# Mutating an antibody Fv against muconolactone Delta-isomerase

The target is muconolactone Delta-isomerase from Ornithinimicrobium.

Target sequence: MLYMVRMQVNLPPDLDPDLRERLVAAEKEYSQGLQREGKIAGIWRVSGQFANYCLFDVADHEELHACVSGLPMFGWISTQVEALSRHPNAIG

Starting Fv, numbered sequentially along each chain: VH: EVTLKESGPALVKPTQTLTLTCTFSGFSLSQYGYSTGWIRQPPGKALEWLANIGYDDKKYYNPSLKNRLTISKDTSKNQVVLTMTNMDPVDTATYYCARLHFFLVDVWGQGTMVTVSS VL: DIQMTQSPSSLSASVGDRVTITCLASEDVYRFSAWYQQKPGKAPKLLIYAEDILQSGVPSRFSGSGSGTDYTLTISSLQPEDFATYYCQQYVRKPPTFGGGTKVEIK

Folding the sequences together gives this model.
Amino acid sequence: MLYMVRMQVNLPPDLDPDLRERLVAAEKEYSQGLQREGKIAGIWRVSGQFANYCLFDVADHEELHACVSGLPMFGWISTQVEALSRHPNAIG
Amino acid sequence: EVTLKESGPALVKPTQTLTLTCTFSGFSLSQYGYSTGWIRQPPGKALEWLANIGYDDKKYYNPSLKNRLTISKDTSKNQVVLTMTNMDPVDTATYYCARLHFFLVDVWGQGTMVTVSS
Amino acid sequence: DIQMTQSPSSLSASVGDRVTITCLASEDVYRFSAWYQQKPGKAPKLLIYAEDILQSGVPSRFSGSGSGTDYTLTISSLQPEDFATYYCQQYVRKPPTFGGGTKVEIK
């Protein structure tokens, strides 16, 4: 099942710089892990913002929540989720 | 398994310098992303962070105590050392060695009680 | 420094009770908050971080909530092993600071 998730990162501007660096690095490793497992089918920067669109390919909304809630930055991410169905005009 | 063991004197006289050593097992002091350091707890009172030293050798001290504290590490001996000068009876506490990840303590030592009295 | 004011300082409860402990920060900590459990003669143990995330191996009866300056630890059904002292912590900035503790006692 496909889910498009928009993620807005809301880290405080006065967050400890060492903590910020470690969170960013941990988030990168976690999200790359999900890509290698095929659970993230695509990830894009919202141009000009600390935000992304992330296309999840997972079994259901329970697995989606497990993946998203497992993000190191989850406590500081605002999400918008849209469940996607097959489009009759899709070639593949 | 990661373990931390504190060693040092149980009794210190006022004005003396306290030196505490923490020996790590199952963990490298150079491991990326981790810090190691010290937290104390006076009898029946709150935990107070003292100092930590990162995998990258950066040192951080509690600002209220920074003139009295020195932290160092010896990676070859897998040890972290805290020195605290000019001890006073109000410094009587259990001193814990700690491993920190994101400034959260994920492994604690057993703690060593240090009494400051004449 | 960011001060963490914890309340109550102690409470008495029975097994099976719902227990709520509150921590008030002197300024916004942006959900960079944690909770520790300490039993007598033992080192503290991390329970919750990032406001509501359970540390591995922590029972689901423990939960965290809050935002801004106000944070809460809840035990939904108190068990005999939960009689301990609980501490909140902020870690948004150095130095990390702890609350004064809440002692949970058997009624």

All structures and binding changes here are computed predictions, not measurements.

## Candidate 1

Q: Heavy-chain G54, in CDR-H2, has no stable contact with the target. Suppose someone swaps in G54→F. Is that an upgrade?

A: No, the prediction is a wash, so the starting design remains the incumbent. F54 rests against target R22, and heavy-chain Y32 meets target A25, A26 and E29, but the added contact brings no evident benefit.

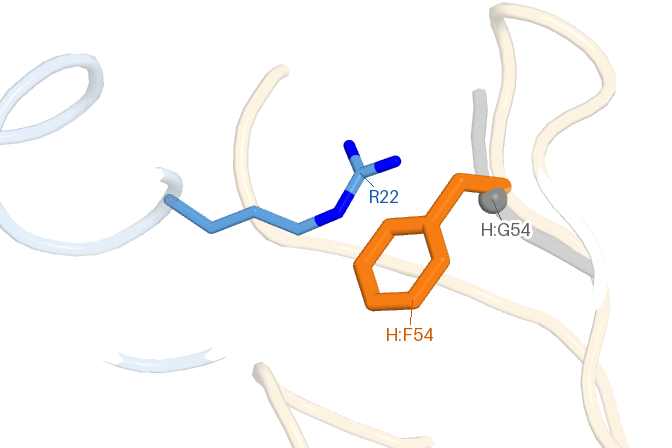
Heavy-chain G54→F near target R22, with the old side chain gray, the new one orange and the target blue. Here and below, any dashes link polar atoms that lie close in one sampled model; the text goes by what most predictions agree on, which may be fewer bonds.

## Candidate 2

Q: Heavy-chain G33 hydrogen-bonds through its backbone to target R22, and light-chain A50 lies against target W76. What is the expected effect of G33→Q/A50→W?

A: It is expected to diminish binding. The complex cannot be modelled reliably, though either small residue may occupy a space too tight for its replacement.

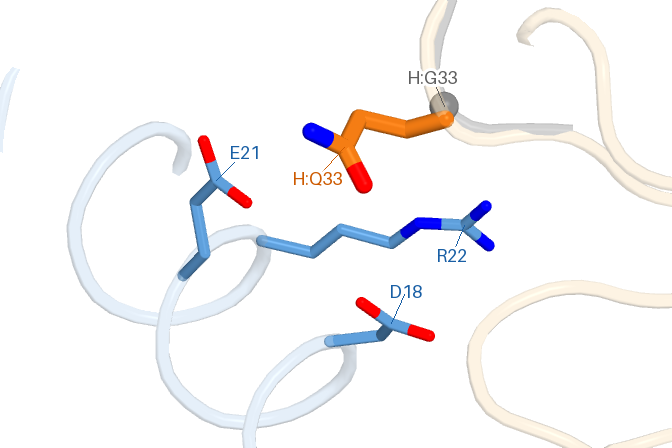
Heavy-chain G33→Q, overlaid on the earlier pose, with target D18, E21 and R22.

## Candidate 3

Q: Light-chain Y91, in CDR-L3, contacts target L19. Does Y91→M bind more tightly or more loosely than the incumbent in the model?

A: More loosely, it predicts. The new contacts are uncertain, but flexible methionine may support this hydrophobic spot less well than a ring.

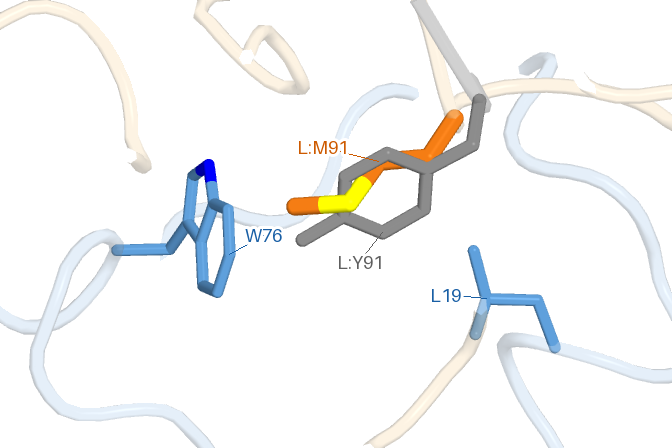
Light-chain Y91→M with target L19 and W76.

## Candidate 4

Q: Light-chain Y30 touches target P12 and makes a backbone hydrogen bond to target W76. Light-chain F32 nestles among target P12, L15, L19, L23 and W76. Is Y30→V/F32→V an upgrade?

A: No, a large predicted downgrade, with no dependable binding geometry. Valines probably cover too little of this hydrophobic patch, although the two effects are not separated.

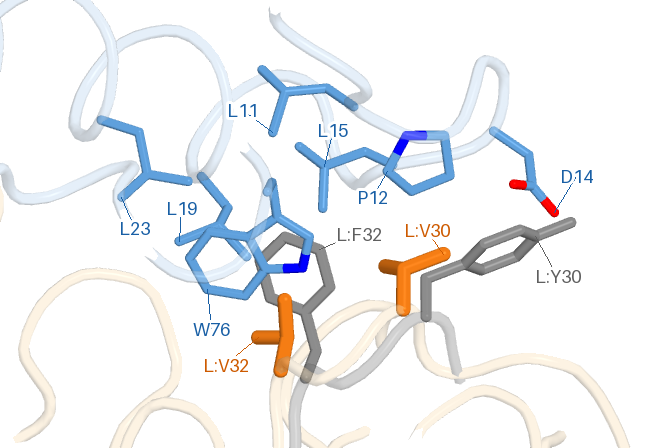
Light-chain Y30→V/F32→V with target P12, L15, L19, L23 and W76.

## Candidate 5

Q: Heavy-chain F103, in CDR-H3, only grazes target D16. Is F103→Y expected to keep, gain or lose binding?

A: It is expected to gain, and becomes the incumbent. Y103 brushes target D16, D18 and L19. Heavy-chain K58 gains a salt bridge to target E21, while heavy-chain Y60 loses its hydrogen bond to target D18. The hydroxyl plausibly suits the nearby aspartates, though such light contacts leave the cause open.

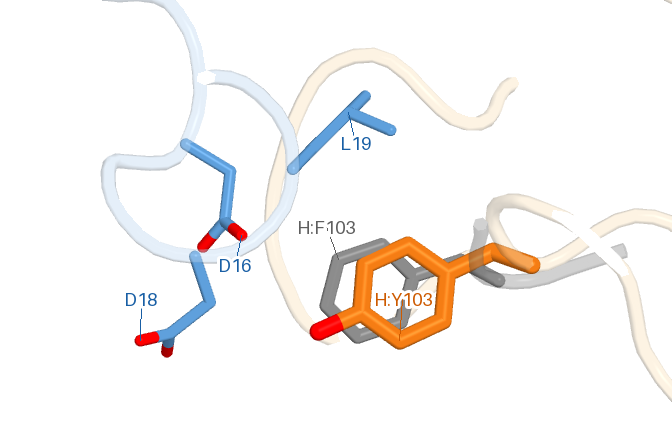
Heavy-chain F103→Y with target D16, D18 and L19.

## Candidate 6

Q: Light-chain Y30 contacts target P12 and W76, and light-chain R31 hydrogen-bonds to the backbone of target G75. If we make Y30→W/R31→T, do we lose affinity?

A: Yes, predicted affinity falls sharply. No reliable structure emerges. Threonine may be too short to reach G75, or tryptophan too bulky beside P12.

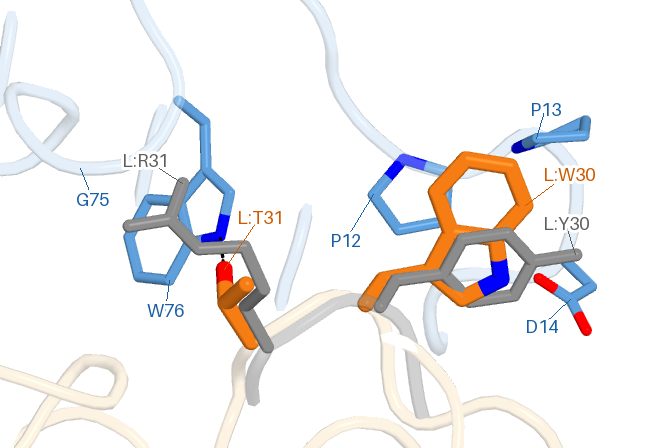
Light-chain Y30→W/R31→T with target P12, G75 and W76.

## Candidate 7

Q: Heavy-chain F102 lies on target L19, R22, L23 and A26, and light-chain Y30 meets target P12 and W76. Suppose we introduce F102→L/Y30→H. Is that an upgrade?

A: Yes, a predicted upgrade, and both mutations carry forward. L102 keeps all but the A26 contact. H30 retains the tyrosine's contacts and adds a hydrogen bond to target D14. Heavy-chain Y103 now settles against target D16 and L19 and hydrogen-bonds to D18. Better pairing with the aspartates may explain the gain, but neither mutation can claim it alone.

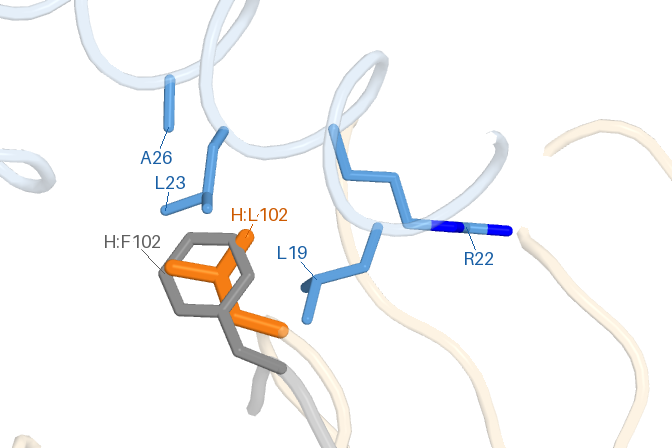
Heavy-chain F102→L with target L19, R22, L23 and A26.

## Candidate 8

Q: In CDR-L3, light-chain R93 forms a salt bridge with target D14, and light-chain K94 leans on target D16. What effect is expected from R93→K/K94→S?

A: Binding is expected to diminish greatly. K93 keeps the bridge and S94 makes a backbone hydrogen bond to D16, but heavy-chain Y103 loses its hydrogen bonds to target D16 and D18. Removing a positive charge may unsettle the network around these acidic residues.

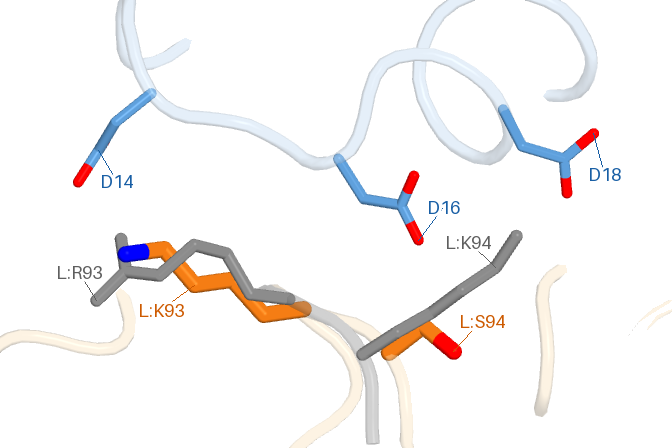
Light-chain R93→K/K94→S with target D14, D16 and D18.

## Candidate 9

Q: Heavy-chain L102 sits against the target helix at L19, R22 and L23. Is L102→W predicted to bind more tightly or more loosely?

A: More loosely, in the model. W102 adds contact with target A26, but heavy-chain Y103 loses its hydrogen bond to target D18. The larger ring may displace its neighbor.

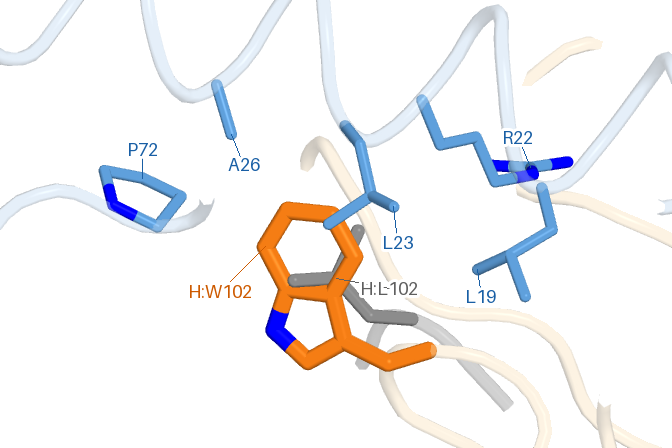
Heavy-chain L102→W with target L19, R22, L23 and A26.

## Candidate 10

Q: Light-chain V92 touches target L15 and shares a backbone-to-backbone hydrogen bond with target D16. Light-chain R93 pairs with target D14. Is V92→Y/R93→K an upgrade?

A: No, a predicted sidegrade, so the incumbent stays. Y92 covers target P12 and L15 and hydrogen-bonds to D14 instead of D16. K93 has no lasting contact, light-chain H30 loses its D14 bond, and heavy-chain Y103 loses its packing against D16. Gains and losses may cancel.

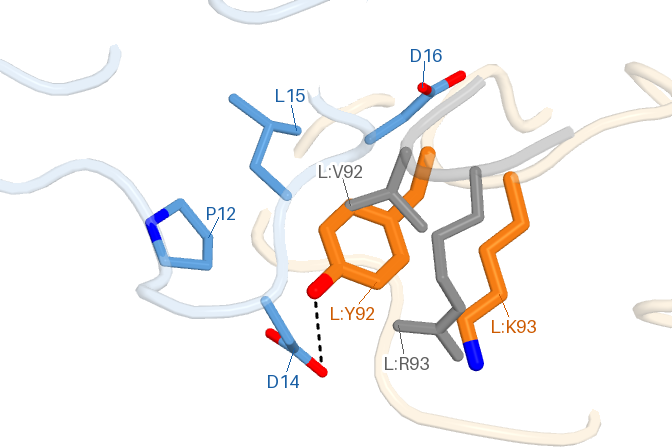
Light-chain V92→Y/R93→K with target P12, D14, L15 and D16.

## Candidate 11

Q: In CDR-H1, heavy-chain Y32 rests on target A25, and heavy-chain Y34 skims target R22. Should Y32→G/Y34→F keep, gain or lose binding?

A: It is predicted to keep about the same binding, and is not adopted. Neither new residue holds a target contact, suggesting that these tyrosine contacts contribute little.

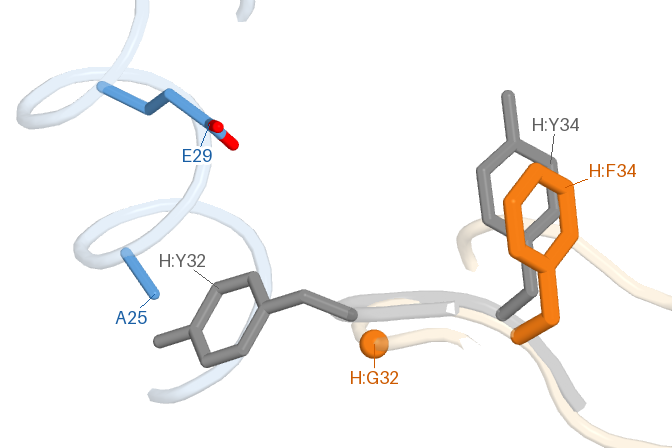
Heavy-chain Y32→G/Y34→F with target A25 and E29.

## Candidate 12

Q: Light-chain A50, in CDR-L2, abuts target W76. If we make A50→V, do we lose affinity?

A: Yes, computed affinity falls. V50 still touches W76, heavy-chain Y55 meets target R22, and heavy-chain D56 comes close to the like-charged target D18. The branched side chain may crowd W76 and shift the binder unfavorably.

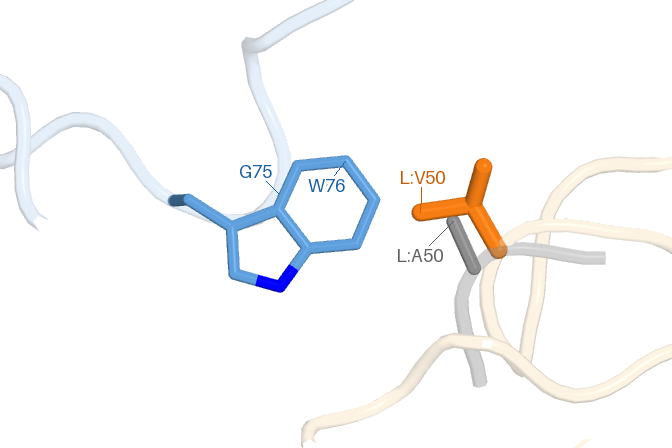
Light-chain A50→V with target G75 and W76.

## Candidate 13

Q: Light-chain F32, in CDR-L1, is surrounded by target P12, L15, L19, L23 and W76. Suppose we substitute F32→L. Is that an upgrade?

A: No, a steep predicted downgrade, and the binder's placement becomes uncertain. Hydrophobicity alone seems insufficient, since leucine lacks the ring's reach and flat face.

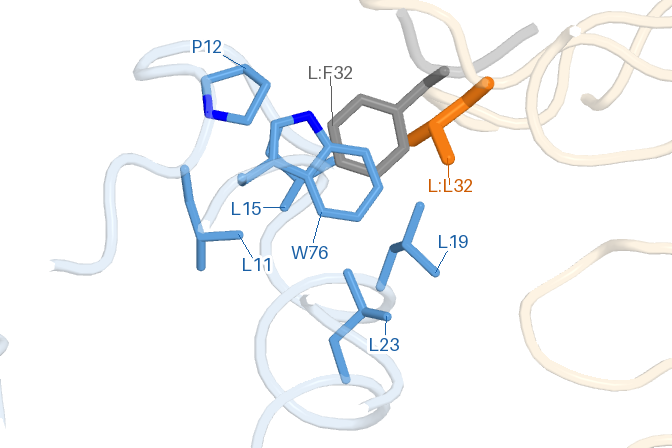
Light-chain F32→L with target P12, L15, L19, L23 and W76.

## Candidate 14

Q: Light-chain R93 makes a salt bridge to target D14. What is the expected effect of R93→Y?

A: It is expected to diminish binding severely. The model offers no trustworthy arrangement, but neutral tyrosine cannot replace the charge pairing, a likely cause.

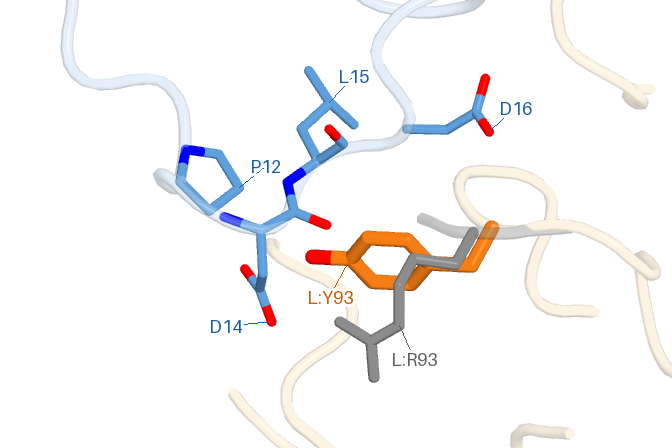
Light-chain R93→Y, overlaid on the earlier pose, with target P12, D14, L15 and D16.

## Candidate 15

Q: Light-chain F32 contacts target P12, L15, L19, L23 and W76, while light-chain Y91 now just brushes L19 and W76. Does F32→S/Y91→R tighten or loosen modelled binding?

A: Modelled binding is far looser, and the new contacts cannot be assigned. A small polar residue and a charged one probably both suit this nonpolar surface poorly.

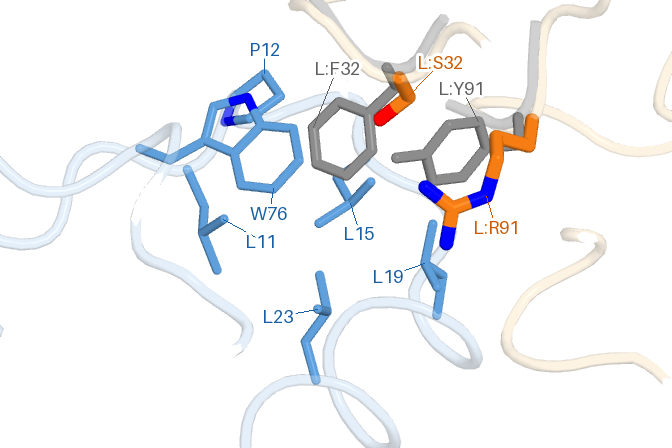
Light-chain F32→S/Y91→R, overlaid on the earlier pose, with target P12, L15, L19, L23 and W76.

## Candidate 16

Q: Heavy-chain Q31 has no consistent target contact, and light-chain V92 meets target L15 and the D16 backbone. Is Q31→K/V92→Y an upgrade?

A: Yes, a predicted upgrade, and the new incumbent. K31 only just reaches target E29, while Y92 covers target P12 and L15 and hydrogen-bonds to D14. Light-chain R93 adds a bond to the D14 backbone, and heavy-chain G33 regains its bond to target R22. Heavy-chain D56 and K58 lose salt bridges to target R22 and E21, and heavy-chain L102 leaves target L19.

Comparison with candidate 10 suggests that Y92 pays off when R93 is retained, but attraction between K31 and E29 could also contribute.

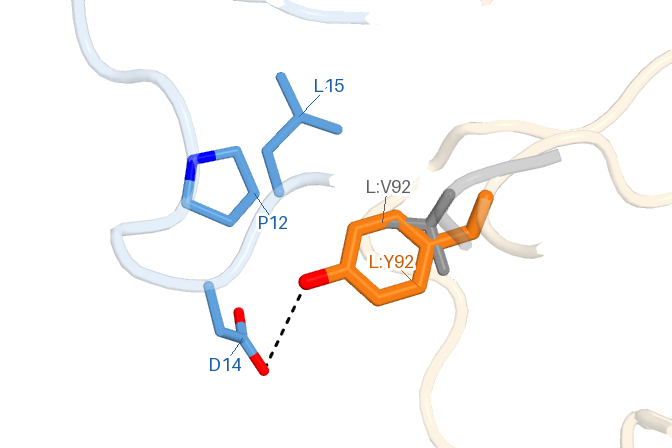
Light-chain V92→Y with target P12, D14 and L15.

## The resulting design

Candidate 16 is the best overall, carrying heavy-chain Q31→K/F102→L/F103→Y and light-chain Y30→H/V92→Y. It is predicted to bind far better than the start, with moderate confidence in its modelled interface.

Final sequence: VH: EVTLKESGPALVKPTQTLTLTCTFSGFSLSKYGYSTGWIRQPPGKALEWLANIGYDDKKYYNPSLKNRLTISKDTSKNQVVLTMTNMDPVDTATYYCARLHLYLVDVWGQGTMVTVSS VL: DIQMTQSPSSLSASVGDRVTITCLASEDVHRFSAWYQQKPGKAPKLLIYAEDILQSGVPSRFSGSGSGTDYTLTISSLQPEDFATYYCQQYYRKPPTFGGGTKVEIK

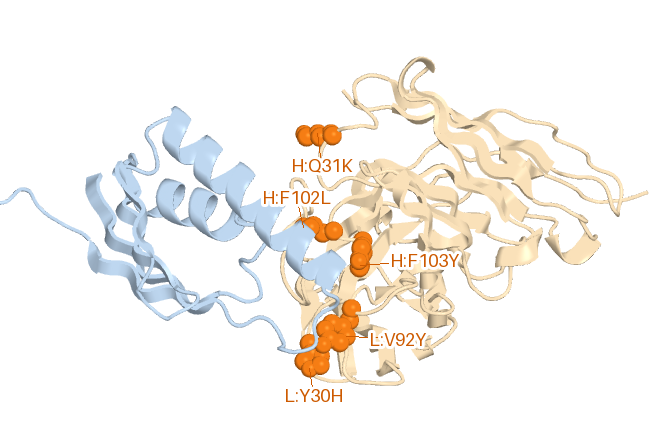
The final complex, with the target pale blue, the binder pale orange and the mutated side chains as orange spheres.

## What this target wants

On the hydrophobic patch of target P12, L15, L19, L23 and W76, the predictions favor light-chain phenylalanine at 32, tyrosine at 91 and a small alanine at 50. At the patch's edge they favor keeping light-chain R31, which bonds to target G75, though it is never tested alone.

Around target D14, D16 and D18, they favor positive charges and hydrogen-bond donors: light-chain R93 and K94, heavy-chain Y103, and light-chain H30 and Y92. Of the adopted mutations, only F103→Y shows its benefit in isolation.

Along the target helix, heavy-chain G33 and S35 hold target R22, and a medium-sized hydrophobic residue suffices at heavy-chain 102. Aromatic contacts from heavy-chain 32 or 54 appear to matter little.

The predictions argue against shrinking light-chain F32, removing positive charge from CDR-L3, or adding bulk at light-chain 50 or heavy-chain 102.